# Shaping a nanobody around a phenylalanine on a DUF4878 protein

A phenylalanine sits one residue from the C-terminus of this bacterial DUF4878 domain-containing protein, and the nanobody studied here gathers several side chains around its ring. All structures and binding effects below are evaluated by computer, not measured.

Target: MKTRGLISRQVGSYGAATVLSVLTLAVFAYSKDTGPESTVRRYHQSIIDGEISDLAKVTIGTDGAQEQLRMIVTGALRQSEGVTLGRVRQDGREAYADVVYVLPGGRGMTTLRFMVRKPNLKWKIDSEGTLRLLSRMNQFE

Starting nanobody: EVQLVESGGGLVQTGDSLRLSCAASGSSNFLVDMAWFRQAPGKQRELVARVSVIGGIYYADFAKVRFTISRDTAKQTVYLQMSSLRPEDTAVYYCAVADIVGPYWGQGTQVTVSS

In silico complex, binder last:
């Protein structure tokens, strides 16, 4: 309700409204930032928020691969007390991004390496590539 | 904590078939690897077969022809179909599963193949 606010929290209605309009344009430009780091963060945030439509915007691959990766990451997030972005390496239109899941009770951390690609103008998680990286790791050593 | 329920072991004769199964339950974690291991008396535990989340399968040399691993992702269950059993297949068979945070091991089921 504070569109041009003469209201007191409305830190000068012209200034606040103008700043919000400029920040809205900046947030829109920021939301169009599709770097591999931003893509991975949005993927995790979409899962945390339960926003399926936002999730589909940042991934590519078959529906099965996208669902499998979602379930794996959901499980990782449930078991974790924190999550952070680790090393990101970009080579042209391809990138690898490490996501570190911090386990509770001093049990350490685990890392999932995401394959991220830029097939067009936006970076997307390659769900099949990510699953292939994961499947090559021997989980029993 | 993931709980593993192994079944299907027992005493059989040479040439028989046997199907082991292992269901994972507990947390709602999606499993990325499932495997069978075995340990014969006086020997080290050894991989029999494993299957990845994308269906990639690996067999130990002794298992390639006679054993088949499969998984049911919806039930979080892994199976080992053993055919043409021999006395040297006598061992405790262990189910192993993993999510991305680490592996979990079953208690084992005895398979004994008599002459």
């Amino acid at each position: 309700m504070k569109t041009r606010g003469l209201i007191s929290r409305q830190v000068g209605s012209y200034g606040a409204a103008t700043v919000l309009s400029v920040l809205t344009l900046a947030v829109f430009a920021y939301s169009k930032d599709t770097g591999p780091e931003s893509t991975v963060r949005r993927y995790h945030q979409s899962i945390i928020d339960g926003e399926i439509s936002d999730l589909a915007k940042v991934t590519i691959g078959t529906d099965g691969a996208q669902e499998q990766l979602r379930m794996i990451v959901t499980g990782a997030l449930r078991q974790s007390e924190g999550v952070t972005l680790g090393r990101v390496r970009q080579d042209g239109r391809e990138a690898y991004a490490d996501v570190v899941y911090v386990l509770p009770g001093g049990r350490g951390m685990t890392t999932l390496r995401f394959m991220v690609r830029k097939p067009n103008l936006k970076w997307k998680i390659d769900s099949e590539g990510t699953l292939r990286l994961l499947s090559r790791m021997n989980q029993f050593e | 904590e993931v709980q593993l329920v192994e079944s299907g072991g027992g005493l059989v004769q040479t040439g028989d078939s046997l199907r082991l199964s292992c269901a994972a339950s507990g947390s709602s974690n999606f499993l990325v690897d499932m495997a069978w291991f075995r340990q014969a008396p006086g020997k080290q535990r050894e991989l029999v077969a494993r299957v990845s989340v994308i269906g990639g399968i690996y067999y130990a040399d002794f298992a390639k022809v006679r054993f088949t691993i499969s998984r049911d992702t919806a039930k979080q269950t892994v199976y080992l179909q053993m055919s043409s059993l021999r006395p040297e297949d006598t061992a405790v068979y262990y189910c192993a599963v993993a999510d991305i945070v680490g592996p979990y091991w079953g208690q084992g089921t005895q398979v004994t193949v008599s002459s």

Numbering is sequential along each chain, with no antibody scheme. The phenylalanine is target F140, surrounded at the start by binder D33, A35, F37, A96, A98 and P103. Nearby, binder F30 and I54 lie on the target's helices, while I100 and V101 of CDR3 reach between a helix and the strands. Each variant carries changes to the binder and is compared with the incumbent, the best design so far.

## CDR1 and CDR2 on the helices

V32L/V53I is predicted to leave binding about the same. In CDR1, L32 keeps the valine's contacts with target I72 and L134 but loses Q139. In CDR2, I53 settles against target Q68 and I72, which V53 only grazed, while binder D99 loses its hydrogen bond to target Q79. Gains and losses may cancel, and the starting design stays.

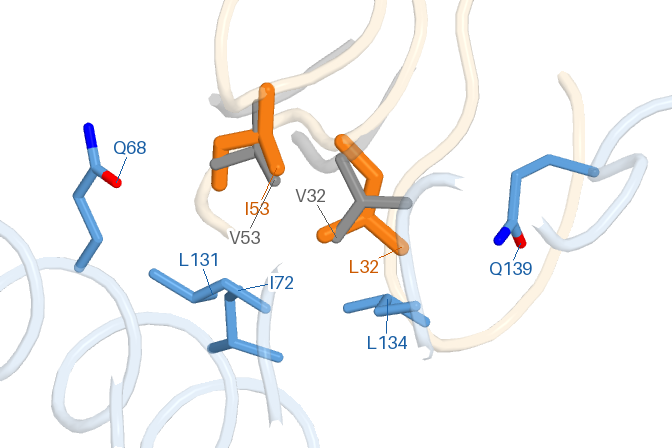
V32L/V53I near target Q68, I72, L131, L134 and Q139, with old side chains gray, new ones orange and target residues blue. Dashes in these pictures mark polar contacts in a single prediction; the text goes by what most predictions agree on, which may be fewer bonds.

F30M/V97Q/P103Q is predicted to bind far more weakly. Binder F30 lay against target Q68, M71 and I72, and the CDR3 residues V97 and P103 bordered F140. Putting polar glutamines near that ring could be costly, but the variant has no reliable modelled pose, so the cause remains open.

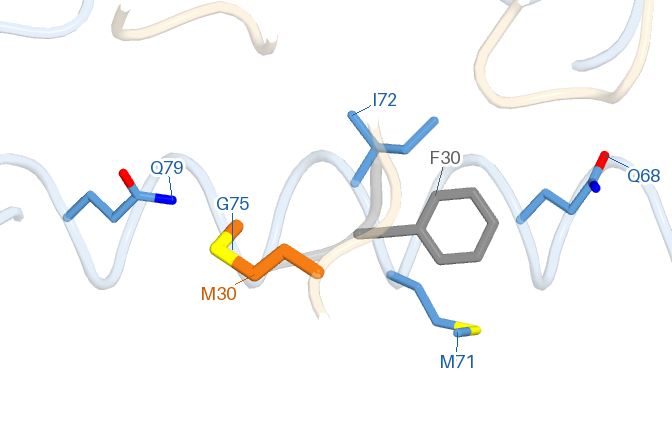
F30M beside target Q68, M71, I72, G75 and Q79.

F30I/R50Y/Y104N is predicted to weaken binding sharply. The ring at binder position 30 gives way to a β-branched side chain, while R50 in CDR2 and Y104 in CDR3 had only marginal target contacts. No dependable complex emerges to show which change matters.

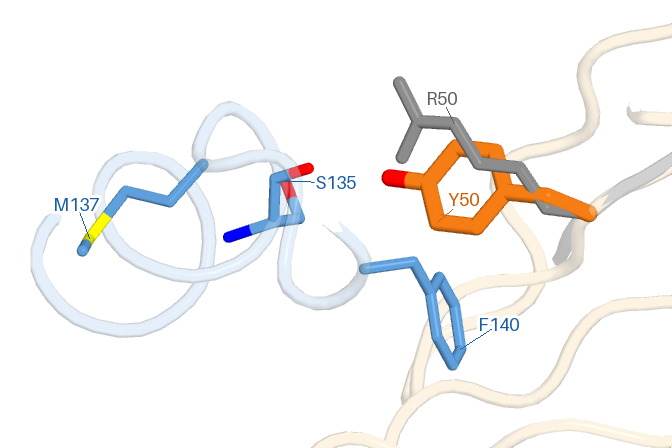
R50Y laid onto the incumbent's pose, near target S135, M137 and F140.

With I54L/G56T/A98S, the nanobody is predicted to bind more tightly. L54 in CDR2 meets target L131, R132 and S135, as the isoleucine did, and T56 makes no lasting target contact. S98 in CDR3 keeps alanine's place against target Q139 and F140, adding a hydroxyl near a polar loop. The contacts do not explain the gain, but all three changes enter the new incumbent.

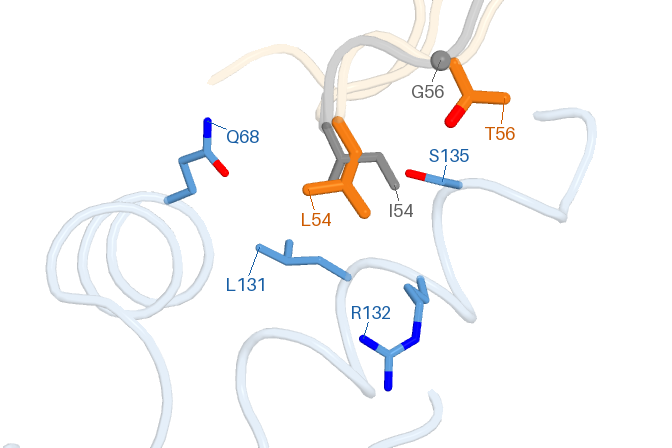
I54L/G56T with target Q68, L131, R132 and S135.

## Position 33, CDR3 and the target's tail

S28P/D33N, both in CDR1, is predicted to bind much worse. P28 loses the serine's light touch on target R78. Binder D33 hydrogen-bonded to the backbone of target Q139, and N33 still bonds to that residue and stays against F140. Binder S98 gains a bond to Q139, while L54 leaves target S135. These modest shifts hardly account for so large a drop.

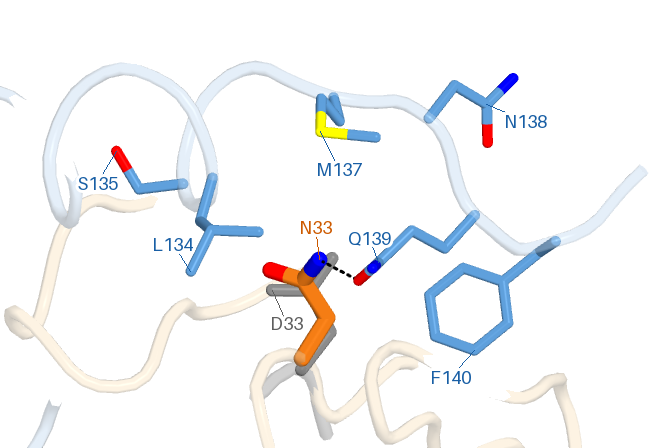
D33N beside target L134, S135, N138, Q139 and F140.

D33N/V101F/P103S is predicted to strengthen binding. This time N33 hydrogen-bonds to the backbone of target S135 and N138, a role suited to an amide that can both donate and accept. Binder F101 retains valine's contacts with target Q79 and L103 and extends to A76 and T110, plausibly filling the space between helix and strand. S103 remains beside target F140, and binder N29 gains a bond to target Q79.

The variant becomes the incumbent. D33N has now accompanied opposite outcomes, so its value cannot be judged apart from its partners.

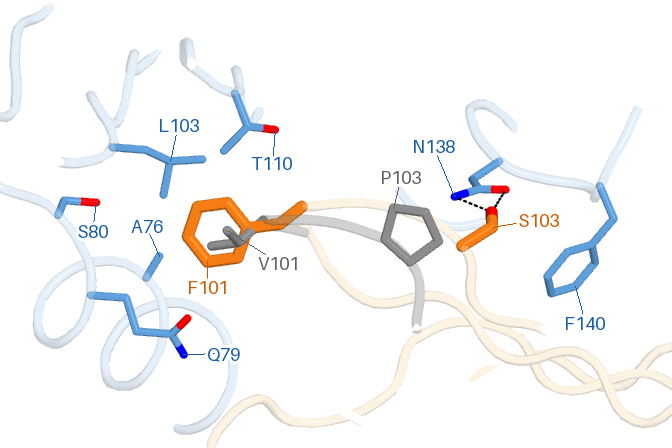
V101F/P103S with target A76, Q79, L103, T110 and F140.

F30I/F101Y is predicted to weaken binding greatly. The variant cannot be placed on the target with confidence. Tyrosine may force a hydroxyl into the partly nonpolar space by target A76 and L103 that binder F101 occupied. Yet F30I has now appeared in two large losses, so isoleucine on the target's Q68–I72 helix is also suspect.

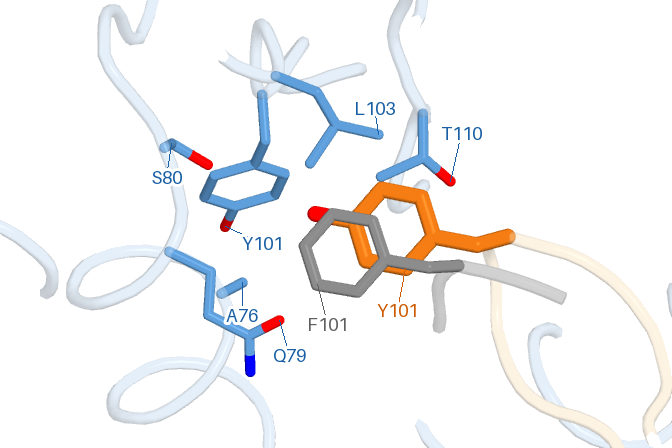
F101Y laid onto the incumbent's pose, among target A76, Q79, Y101, L103 and T110.

A35W/S98L is predicted to bind far worse. Binder A35 in CDR1 and S98 in CDR3 both touched target F140, and their small size probably leaves room for its ring. Tryptophan and leucine could fill that room themselves, although the modelled pose is too uncertain to confirm crowding.

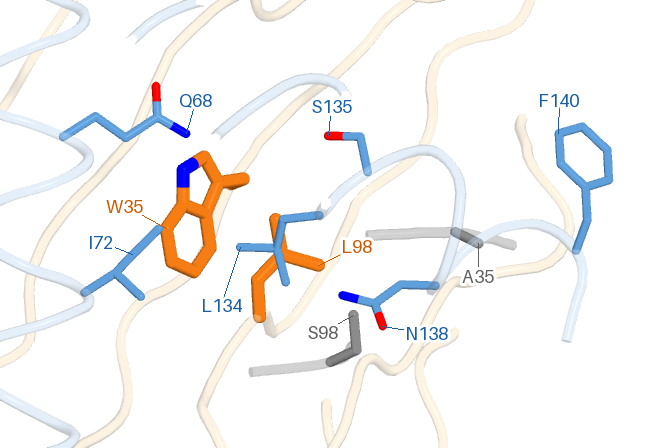
A35W/S98L near target L134, S135, N138 and F140.

For N33Q/S52L/I100H, the prediction is much weaker binding. Again no trustworthy pose results. Glutamine lengthens the side chain that bonded to the target's backbone, and leucine adds bulk in CDR2 near target S135. Histidine puts a polar ring where binder I100 nestled among target I72, A76, Y101, T110 and L112. Any of these could be responsible.

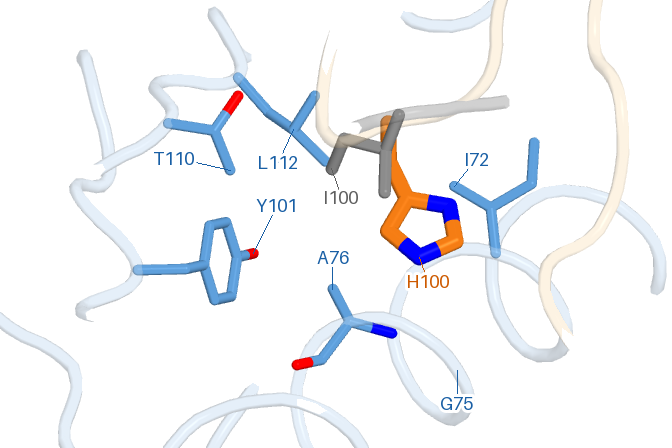
I100H among target I72, G75, A76, Y101, T110 and L112.

## Around target Q68, S135 and N138

F30L/S52D is predicted to bind better. Binder L30 keeps target Q68 and I72 while giving up M71, so this surface apparently does not require an aromatic ring. Where S52 only brushed target S135, D52 rests against it and forms a hydrogen bond, as a carboxylate readily does with serine. Binder N33 also gains a bond to S135. This polar network is a plausible source of the gain, though neither change is tested alone. Both pass into the new incumbent.

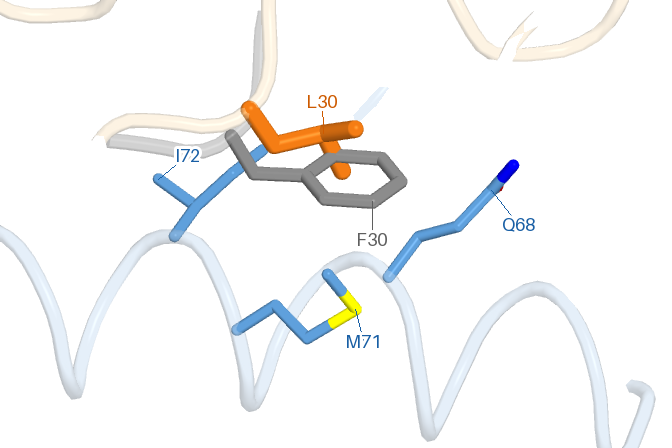
F30L against target Q68, M71 and I72.

R50T/S98P/S103T is predicted to weaken binding severely. All three original binder residues touched target F140, with R50 also meeting Q139 and S98 now bonding to the backbone of N138. Threonine lacks arginine's reach, and proline has no hydroxyl and constrains the loop. Without a credible pose, these remain possible explanations.

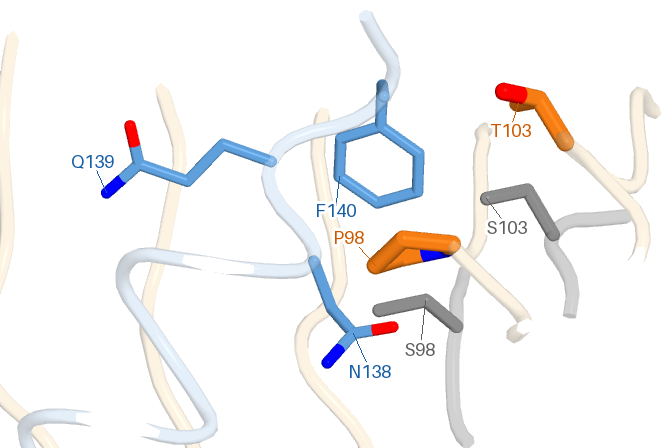
S98P/S103T laid onto the incumbent's pose, beside target N138, Q139 and F140.

V97I/D99N is predicted to bind more weakly. Before and after, these CDR3 positions only skim target F140 and N138, respectively. The differences lie elsewhere: binder N29 and V53 lose hydrogen bonds to target Q79 and Q68, and L30 shifts from Q68 toward G75. Despite some new packing, the changes may unsettle how the loops sit.

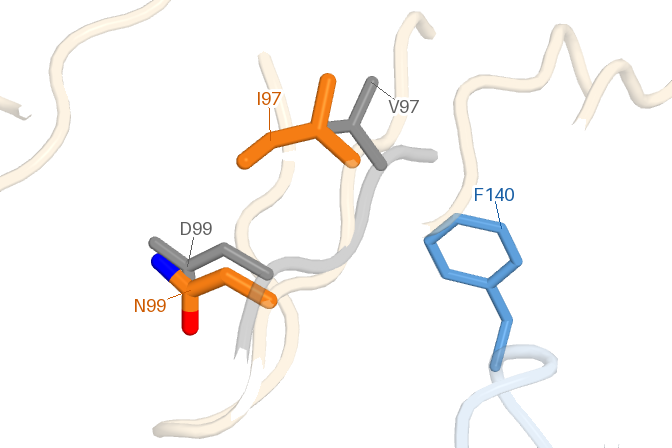
V97I/D99N with target F140.

N33Y/A35G/D99Q is predicted to bind much less tightly. Binder Y33 lies against target Q139 and F140 but loses asparagine's hydrogen bonds to S135 and N138. G35 lacks the methyl group that met F140, and Q99 remains peripheral. Binder I100 also loses target I72. The added aromatic surface seems a poor exchange for the lost bonds and close fit.

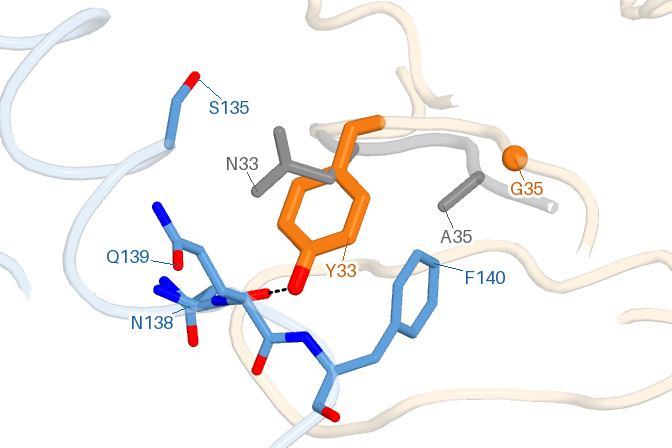
N33Y/A35G beside target S135, N138, Q139 and F140.

L30F/S98Y is predicted to weaken binding markedly. The restored F30 contacts target M71, I72 and G75 but leaves Q68. Binder Y98 touches target N138 and F140 without serine's bond to the backbone, and I100 loses target Y101 and L112. Since earlier incumbents carried F30, bulk at position 98 is the likelier cause, possibly by displacing CDR3.

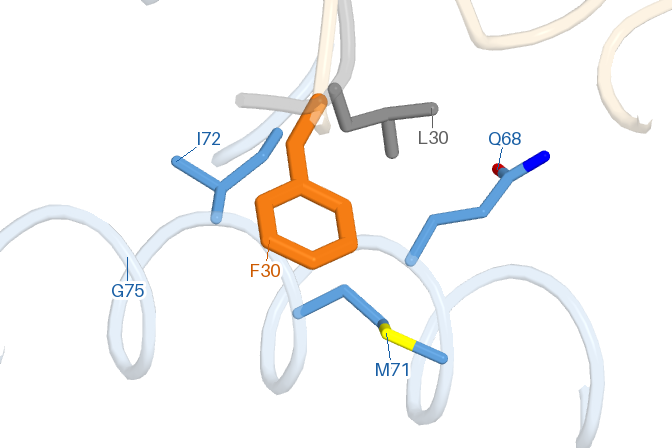
L30F against target Q68, M71, I72 and G75.

## Positions 32, 53 and 54 by the helices

S28P/V32L/V53I is predicted to make little difference to binding. Binder P28 loses serine's hydrogen bond to target Q79, L32 retains only L134, and I53 keeps Q68 and L131 but loses a backbone bond to Q68. Binder D52 also loses its bond to target S135, while R50 gains a salt bridge to target E141 that may compensate. The incumbent stays. S28P is tolerated here, so its earlier appearance in a large loss is no general rule against proline.

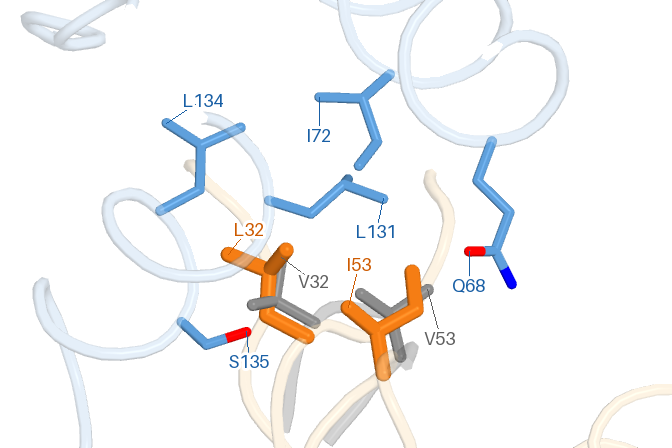
V32L/V53I with target Q68, I72, L131, L134 and S135.

V32S/L54I is predicted to bind far more weakly. Binder V32 touched target L134 and S135, whereas serine holds no persistent contact. I54 keeps target L131 but loses R132, and binder I100 again leaves target I72. Valine and leucine are both tolerated at position 32, which suggests that losing nonpolar bulk there matters, though the reversal at 54 may contribute.

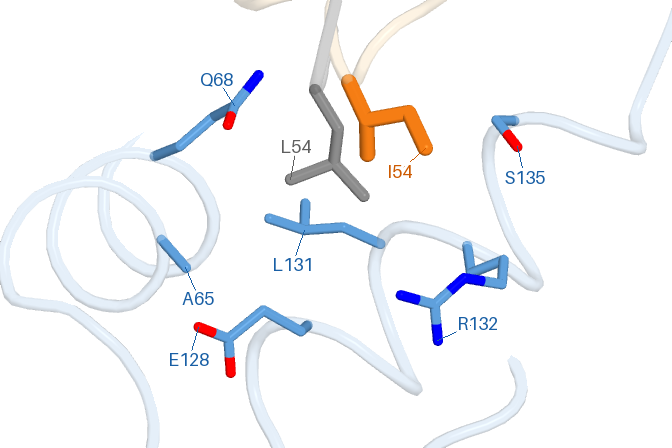
L54I near target Q68, E128, L131, R132 and S135.

## The assembled interface

The best design overall carries F30L/D33N/S52D/I54L/G56T/A98S/V101F/P103S. It is predicted to bind far more tightly than the starting nanobody, with a confidently modelled interface.

Final nanobody: EVQLVESGGGLVQTGDSLRLSCAASGSSNLLVNMAWFRQAPGKQRELVARVDVLGTIYYADFAKVRFTISRDTAKQTVYLQMSSLRPEDTAVYYCAVSDIFGSYWGQGTQVTVSS

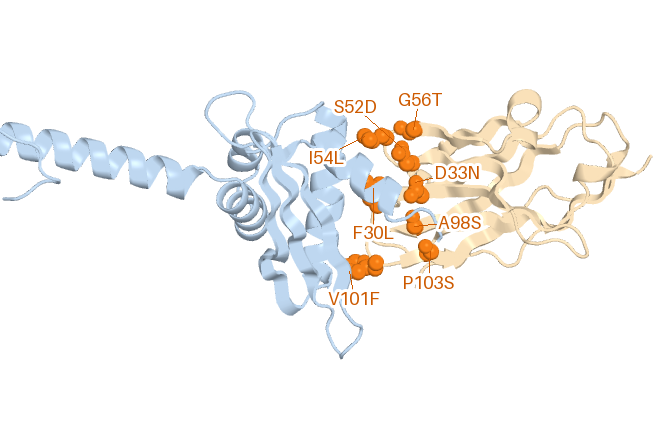
The whole final complex, with the target pale blue, the binder pale orange and side chains that differ from the start as orange spheres.

## What this target wants from a binder

Because the changes came in groups, these preferences are inferences. The predictions favor a pocket for target F140, lined by small side chains at binder positions 35, 96, 98 and 103, with framework F37 and W105 and the long R50 alongside. Around target S135 and N138, they favor short hydrogen-bonding partners: N33, D52 and S98.

Between helix and strand, the predictions favor nonpolar residues: I100, whose backbone also bonds to target T110, and F101. On the helices they favor leucine at binder positions 30 and 54 and an aliphatic side chain at 32. Extra bulk at 32 and 53 brings no predicted gain.

The predictions argue against bulky residues at binder positions 35 and 98, longer side chains at 33, serine at 32, isoleucine at 30, and histidine at 100 or tyrosine at 101. Even conservative changes at 97 and 99, which scarcely meet the target, can weaken predicted binding.